The target is a metallophosphoesterase family protein from Sphingomonas.

Target sequence: MTVLFTADTHFGDHRTINIQKRPFDSVAAMDAVLIKRWNAVVGPGDIVWHLGDVARRAADVPALLARLHGTKHLLRGNTDPDATADAPGWASVASYAEIDLAGHRLIMCHYPFRSWNGQHRRALNLHGHSHGRLKPVLRQYDVGVDARGFTPVTLEQIIAA

Starting minibinder sequence: DDDDFDDLSEEELMALMEELIKKLRKAAKEGDLKKAEKLADDFRKKAKNRYFVFLVPDRSPDGSKVKLLVRIYKKSDHPELVAKFDGEIDLKNQ

Computed backbone of the complex, before any changes:
Amino acid sequence: MTVLFTADTHFGDHRTINIQKRPFDSVAAMDAVLIKRWNAVVGPGDIVWHLGDVARRAADVPALLARLHGTKHLLRGNTDPDATADAPGWASVASYAEIDLAGHRLIMCHYPFRSWNGQHRRALNLHGHSHGRLKPVLRQYDVGVDARGFTPVTLEQIIAA
Amino acid sequence: DDDDFDDLSEEELMALMEELIKKLRKAAKEGDLKKAEKLADDFRKKAKNRYFVFLVPDRSPDGSKVKLLVRIYKKSDHPELVAKFDGEIDLKNQ
């Protein structure tokens, strides 16, 4: 059982391709790569935390979740309406989480924080939203697809950078 | 409208956060999870343009207790933690 993190997939969102300069010729090509790379590293017994901004159309979310491997936890971003959050396929939905993993305390939200609970005790802030554009801050990590080769990542991969 | 926090000073907001923490502590002592959740949620709604207010309950395996974490972050491009509450609510009490 492996725990992985991702954010800012923006399935179905052609505007994100243009704004974030994602290297895809179409939304269909982007979604196919996102699903392929997710399922290449996520097995059916694995856990994924999605830190928000899932898809342009909430109506697509149930089918997307059915195609993606693993047990999925959502932390909602600004563009995740109630219909996305209420879709079948999420093991939990929240706006914020604090968990322990591999000897680390993780403070997780869609947004990067200036200060966070346990920061002085070496807690890690995992976030999305920034699309790889935020300057590095000690123990703060963008897990969004733009920062992570369009693939969910493990905590070991996040810290090793 | 008149009951949101949009026009309040930082000093007034800090006082309201302190009042919230006192009320959360009292509700936790009384074992009243629903009251604690309502207090935090009411504050969140009034503060929605100024603060993120996160409520993080974690129920024990046998369902008898819940750890209630409240985290208040000031909204900005890079939110800052400005208040927190860590409490345990014993659901068997009252």
């Amino acid at each position: 059982m492996t725990v992985l993190f991702t954010a800012d997939t923006h399935f179905g969102d052609h505007r994100t391709i243009n704004i974030q300069k994602r290297p895809f010729d179409s939304v269909a090509a982007m979604d196919a790569v996102l699903i392929k790379r997710w399922n290449a590293v996520v097995g059916p017994g694995d856990i994924v935390w999605h830190l928000g901004d899932v898809a342009r159309r909430a109506a697509d979310v149930p089918a997307l979740l059915a195609r993606l491997h693993g047990t999925k936890h959502l932390l909602r971003g600004n563009t995740d309406p109630d219909a996305t959050a209420d879709a079948p396929g999420w093991a939990s939905v929240a706006s914020y989480a604090e968990i322990d993993l591999a000897g680390h305390r993780l403070i997780m939200c869609h947004y990067p924080f200036r200060s966070w609970n346990g920061q002085h005790r070496r807690a890690l802030n995992l976030h999305g939203h920034s699309h790889g554009r935020l300057k590095p801050v000690l123990r703060q990590y963008d897990v969004g697809v733009d920062a992570r080769g369009f693939t969910p990542v493990t905590l070991e991969q996040i810290i090793a950078a | 409208d008149d009951d949101d926090f949009d026009d309040l000073s930082e000093e007034e907001l800090m006082a309201l956060m302190e009042e919230l923490i006192k009320k959360l502590r009292k509700a936790a002592k009384e074992g009243d999870l629903k009251k604690a959740e309502k207090l935090a949620d009411d504050f969140r709604k009034k503060a929605k343009n100024r603060y993120f207010v996160f409520l993080v309950p974690d129920r024990s395996p046998d369902g008898s207790k819940v750890k209630l974490l409240v985290r208040i972050y000031k909204k900005s491009d890079h939110p800052e933690l400005v208040a927190k509450f860590d409490g345990e609510i014993d659901l068997k009490n009252q």

All structures and outcomes here are computed, and none has been checked by experiment.

## Step 1

H78Y is predicted to be beneficial. In a binder loop, His78 rests against the target's Arg114 and Leu134. Tyrosine keeps those contacts, extends to Pro112 and Phe113, and hydrogen-bonds to Gln140. The longer side chain probably helps by covering more of this partly nonpolar patch. The variant becomes the running best.

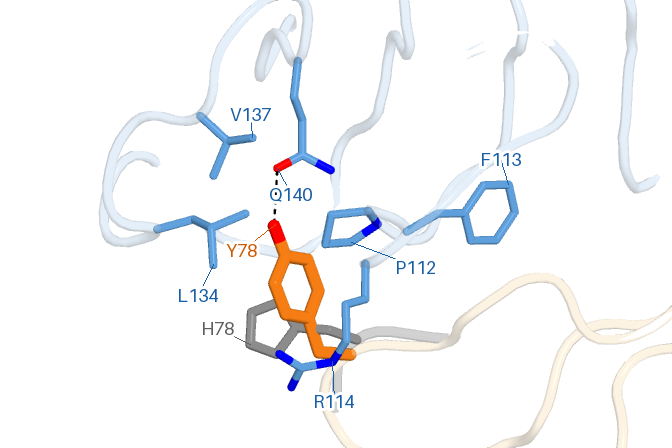
H78Y near target Pro112, Phe113, Arg114 and Gln140, with the old side chain gray, the new one orange and target residues blue. These views use one predicted model apiece and draw its polar contacts as dashes; the discussion ignores those that don't recur across predictions.

## Step 2

With D41G + F52S + Y78T, predicted binding is much weaker, and no reliable bound arrangement emerges. The binder loses the rings of Phe52, which meets target Tyr111 from the first strand, and of Tyr78. Asp41 has no lasting target contact, but glycine could loosen its helix. Any of these swaps may be responsible, and none is kept.

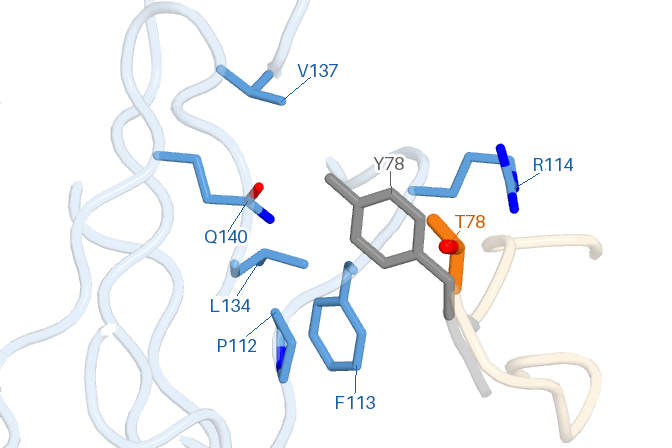
Y78T overlaid on the earlier design's pose, near target Pro112, Phe113 and Arg114.

## Step 3

The predicted effect of F54I + Y73Q + P79I is strongly negative, leaving the binder's placement uncertain. In the running best, binder Phe54 lies against target Ser95, Tyr96 and Cys109. Tyr73, on the second strand, touches Tyr96, Phe113 and Trp116 and hydrogen-bonds to Tyr96, while loop residue Pro79 meets Phe113. Removing these rings together may cost both nonpolar contact and loop rigidity.

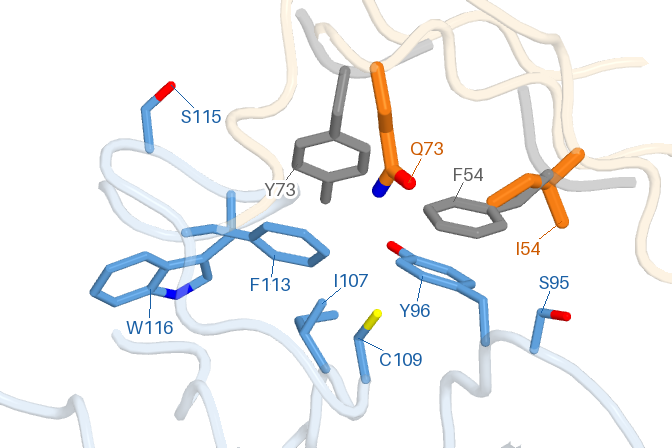
Y73Q and F54I overlaid on the earlier design's pose, near target Tyr96, Cys109, Phe113 and Trp116.

## Step 4

E80W is predicted to be very harmful. Glu80, on the binder's third strand, sits against target Arg114, where its negative charge may be favorable. Tryptophan removes that charge and adds considerable bulk. The variant cannot be docked with confidence, so the contacts do not reveal which change matters.

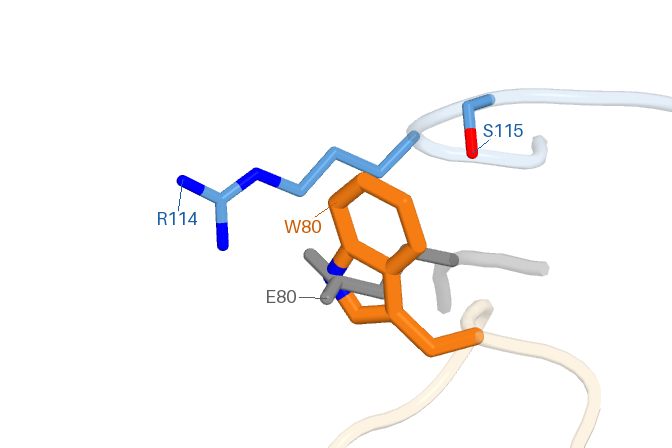
E80W beside target Arg114 and Ser115.

## Step 5

Predicted affinity decreases with Y78W. Tryptophan still meets target Pro112, Phe113 and Arg114, and it adds contact with Val137 and a hydrogen bond to the Phe113 backbone. It gives up Leu134 and Gln140, however. The wider ring may simply fit this patch less well, and Tyr78 stays.

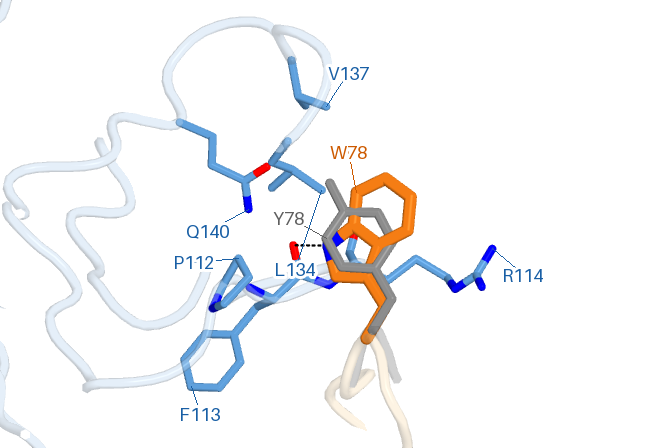
Y78W among target Pro112, Phe113, Arg114, Leu134, Val137 and Gln140.

## Step 6

F52L + F54L is predicted to be highly deleterious, and the complex loses any dependable geometry. These first-strand phenylalanines cover target Tyr111 and the Ser95, Tyr96 and Cys109 patch, respectively. Leucine is also hydrophobic but is shorter and lacks a flat face. This suggests that shape matters at one or both positions.

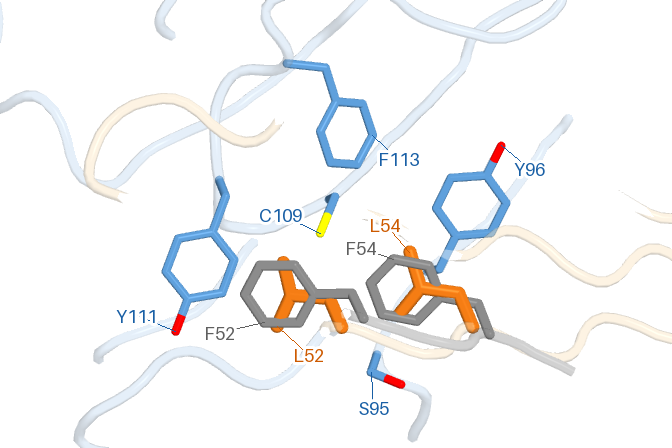
F52L and F54L near target Ser95, Tyr96, Cys109 and Tyr111.

## Step 7

For L81V, predicted binding is weaker. Binder Leu81 hydrogen-bonds through its backbone to target Ser115 and lies against Trp116 and Asn117. Valine preserves the hydrogen bonding and the Trp116 contact, but touches Ser115 in place of Asn117. Its shorter reach is the likely cost, so leucine is retained.

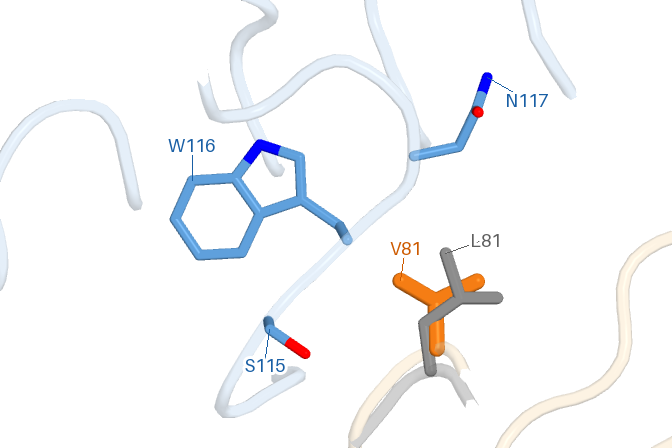
L81V beside target Ser115, Trp116 and Asn117.

## Step 8

Y73I causes a large drop in predicted affinity, with no trustworthy binding mode. This lone swap shows how sensitive binder position 73 is. Tyrosine nestles among the target's aromatic Tyr96, Phe113 and Trp116, a space that branched isoleucine probably cannot fill in the same way. The hydroxyl goes too, and this step cannot separate its loss from that of the ring.

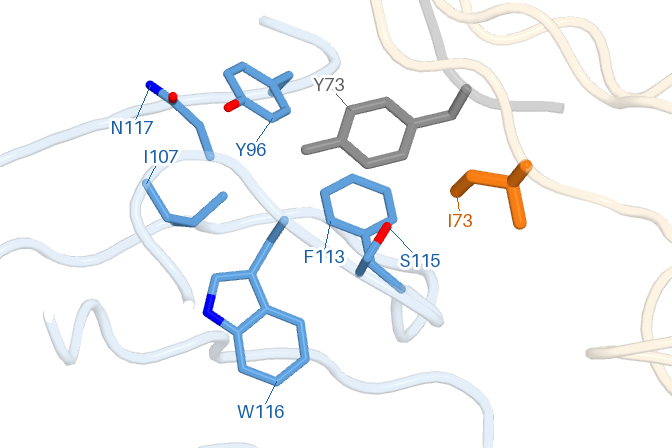
Y73I near target Tyr96, Phe113 and Trp116.

## Step 9

The predicted effect of F54M is sharply negative. Methionine keeps target Tyr96 but loses Ser95 and Cys109. Elsewhere, binder Pro79 picks up Tyr111, while Tyr78 no longer leans on Gln140, nor Glu80 on Arg114. The rigid ring of Phe54 appears to seat the binder in a way that a flexible chain does not.

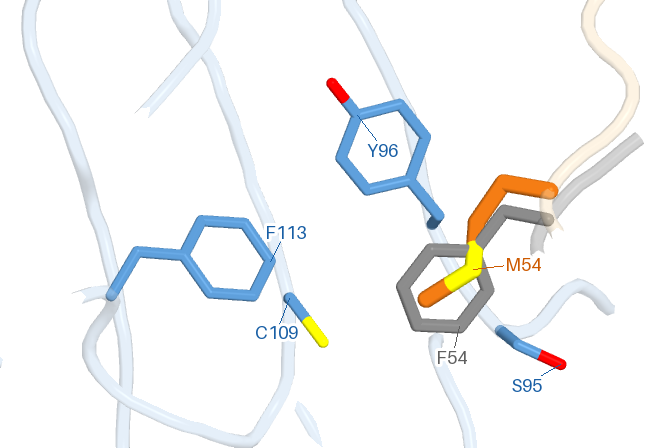
F54M near target Ser95, Tyr96, Cys109 and Phe113.

## Step 10

Predicted affinity increases with D4S + D58T. Neither binder position, 4 in a loop or 58 on the first strand, makes lasting contact with the target before or after, so the contacts do not explain the gain. Reduced negative charge or threonine's preference for strands might contribute. Both swaps enter the running best.

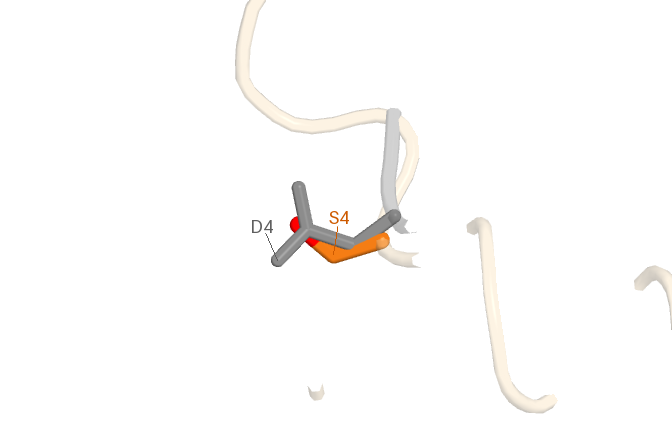
D4S, with no target residue close enough to be drawn.

## Step 11

P79D + E80Q + K84S is predicted to be severely deleterious, and its bound position is unresolved. Binder Pro79 touches target Phe113 and shares a backbone hydrogen bond with Arg114, while Glu80 now only grazes Arg114 and Ser115. Third-strand Lys84 hydrogen-bonds to Asn117 but sits near the like-charged Arg121. Any relief from that repulsion may be outweighed by a looser loop or the loss of lysine's reach to Asn117.

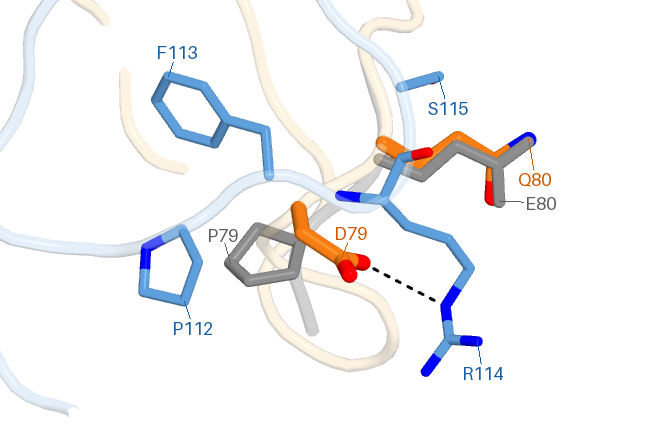
P79D and E80Q near target Pro112, Phe113, Arg114 and Ser115.

## Step 12

Predicted binding is far weaker for F54S + Y73L + Y78G, which finds no convincing fit. The swaps strip the binder of rings facing target Tyr96, Phe113 and their neighbors. The outcome agrees with the sensitivity of positions 54 and 73 in steps 8 and 9, although the blame cannot be divided here.

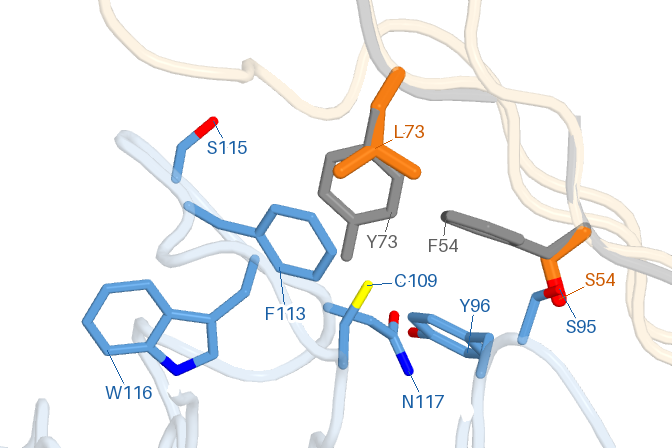
Y73L and F54S overlaid on the earlier design's pose, near target Tyr96, Cys109, Phe113 and Trp116.

## Step 13

E80V + L81T is predicted to be very harmful, with no well-defined complex. Valine removes the binder's negative charge near target Arg114. Threonine is shorter and more polar than the leucine that meets Trp116 and Asn117. Shortening position 81 was already unfavorable in step 7, but either swap could contribute.

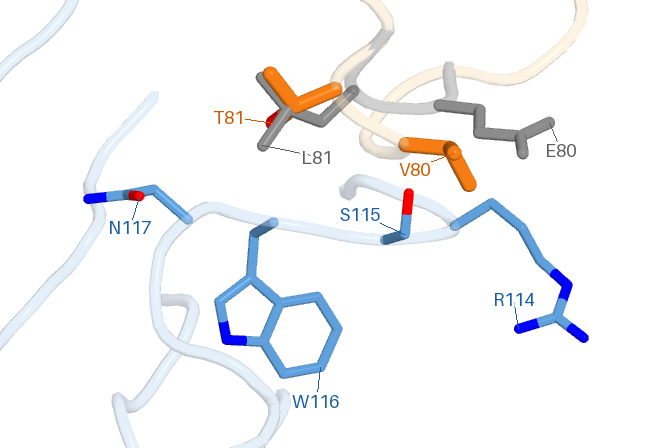
E80V and L81T overlaid on the earlier design's pose, beside target Arg114, Ser115, Trp116 and Asn117.

## Step 14

With P79Y, predicted affinity decreases steeply. Tyrosine keeps proline's contact with target Phe113 and its backbone hydrogen bond to Arg114, and even reaches Tyr111. Yet neighboring binder Tyr78 loses Pro112, Phe113 and its hydrogen bond to Gln140. Compact, rigid proline probably holds the loop so that position 78 can settle against the target.

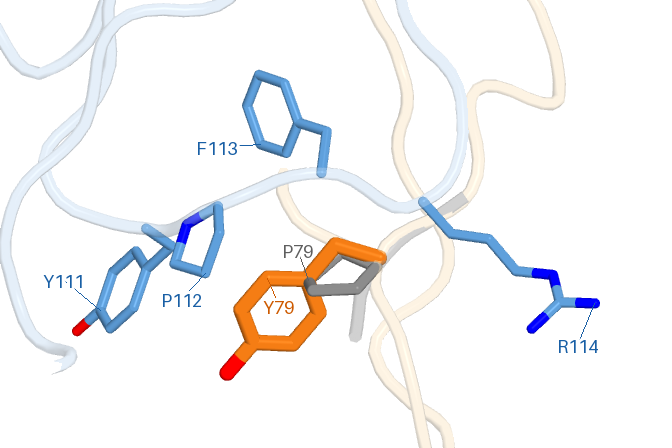
P79Y near target Tyr111, Pro112, Phe113 and Arg114.

## Step 15

The predicted effect of L13I + Y73F + Y78L is positive. Binder Phe73 stays against target Tyr96 and Phe113, without the hydrogen bond to Tyr96 or the Trp116 contact. Leu78 keeps Pro112, Phe113 and Arg114 but releases Gln140. Position 13, in the first helix, has no steady contact with the target before or after.

Neither tyrosine hydroxyl is therefore essential in this combination, and the loss in step 8 more likely reflects the missing ring. The contacts alone do not account for the gain, and no single swap can be credited. All three are carried into the running best.

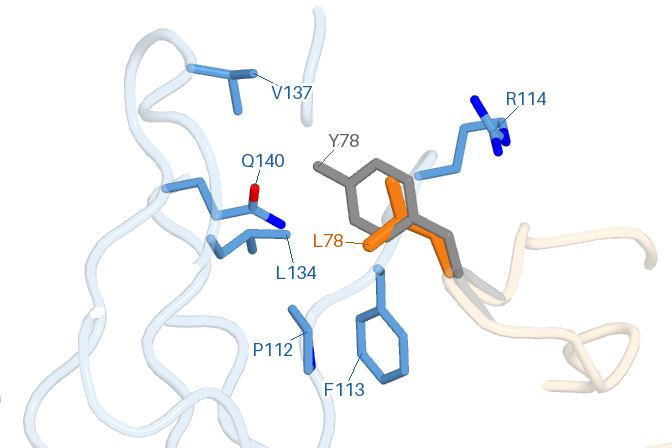
Y78L near target Pro112, Phe113, Arg114 and Gln140.

## Step 16

F73W is predicted to be strongly deleterious. Tryptophan keeps target Tyr96 and Phe113, regains Trp116 and hydrogen-bonds to the Ser115 backbone. Meanwhile, binder Leu81 loses its own bond to that backbone. The larger ring seems to intrude on the pairing between the two chains, and Phe73 stays.

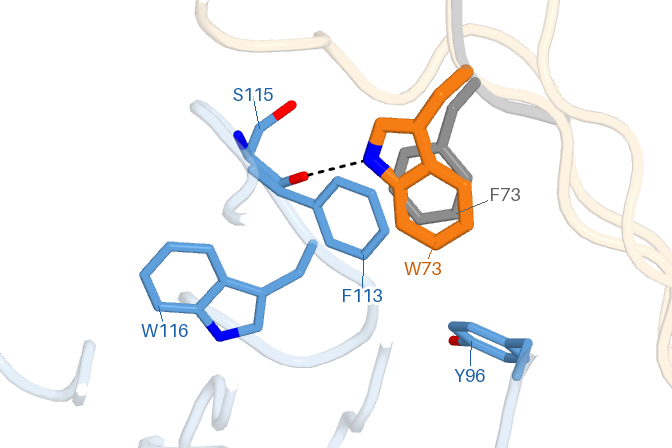
F73W among target Tyr96, Phe113, Ser115 and Trp116.

## What the predictions favor

The best design comes from step 15 and differs from the start by D4S + L13I + D58T + Y73F + H78L. Its predicted binding is much stronger than that of the starting design, and its interface is modelled with confidence.

Final sequence: DDDSFDDLSEEEIMALMEELIKKLRKAAKEGDLKKAEKLADDFRKKAKNRYFVFLVPTRSPDGSKVKLLVRIFKKSDLPELVAKFDGEIDLKNQ

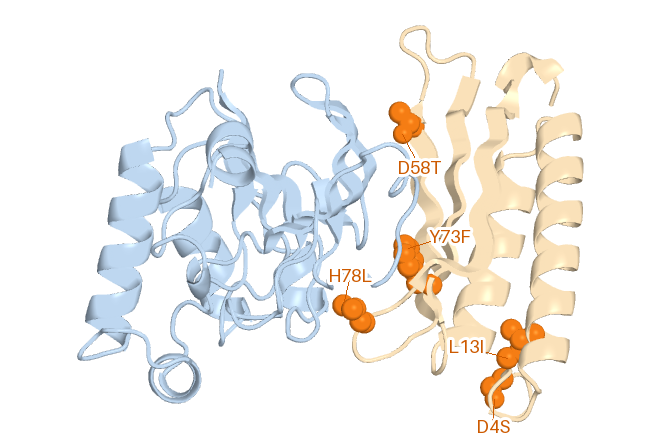
The final complex, with the target pale blue, the binder pale orange and side chains that differ from the start as orange spheres.

The predictions favor a binder sheet that presents flat rings to the target's aromatic surface. Phe54 covers Ser95, Tyr96 and Cys109, and a phenylalanine or tyrosine at 73 meets Tyr96 and Phe113. Binder Phe52 adds contact with Tyr111, though it was never changed alone. Binder Val56 and Arg71 also flank Tyr96, with Arg71 forming a salt bridge to Glu98, but neither was varied.

Along the target loop from Pro112 to Asn117, the models favor leucine or tyrosine at binder position 78, proline at 79, glutamate at 80 and leucine at 81. The backbones of Pro79 and Leu81 hydrogen-bond to target Arg114 and Ser115. Binder Lys84 adds a hydrogen bond to Asn117, although its individual value remains unknown.

The predictions argue against giving up the ring at 54 or 73, shortening Leu81, or introducing tryptophan at 73, 78 or 80 or tyrosine at 79. On this surface, a bigger side chain can gain contacts of its own while costing its neighbors theirs.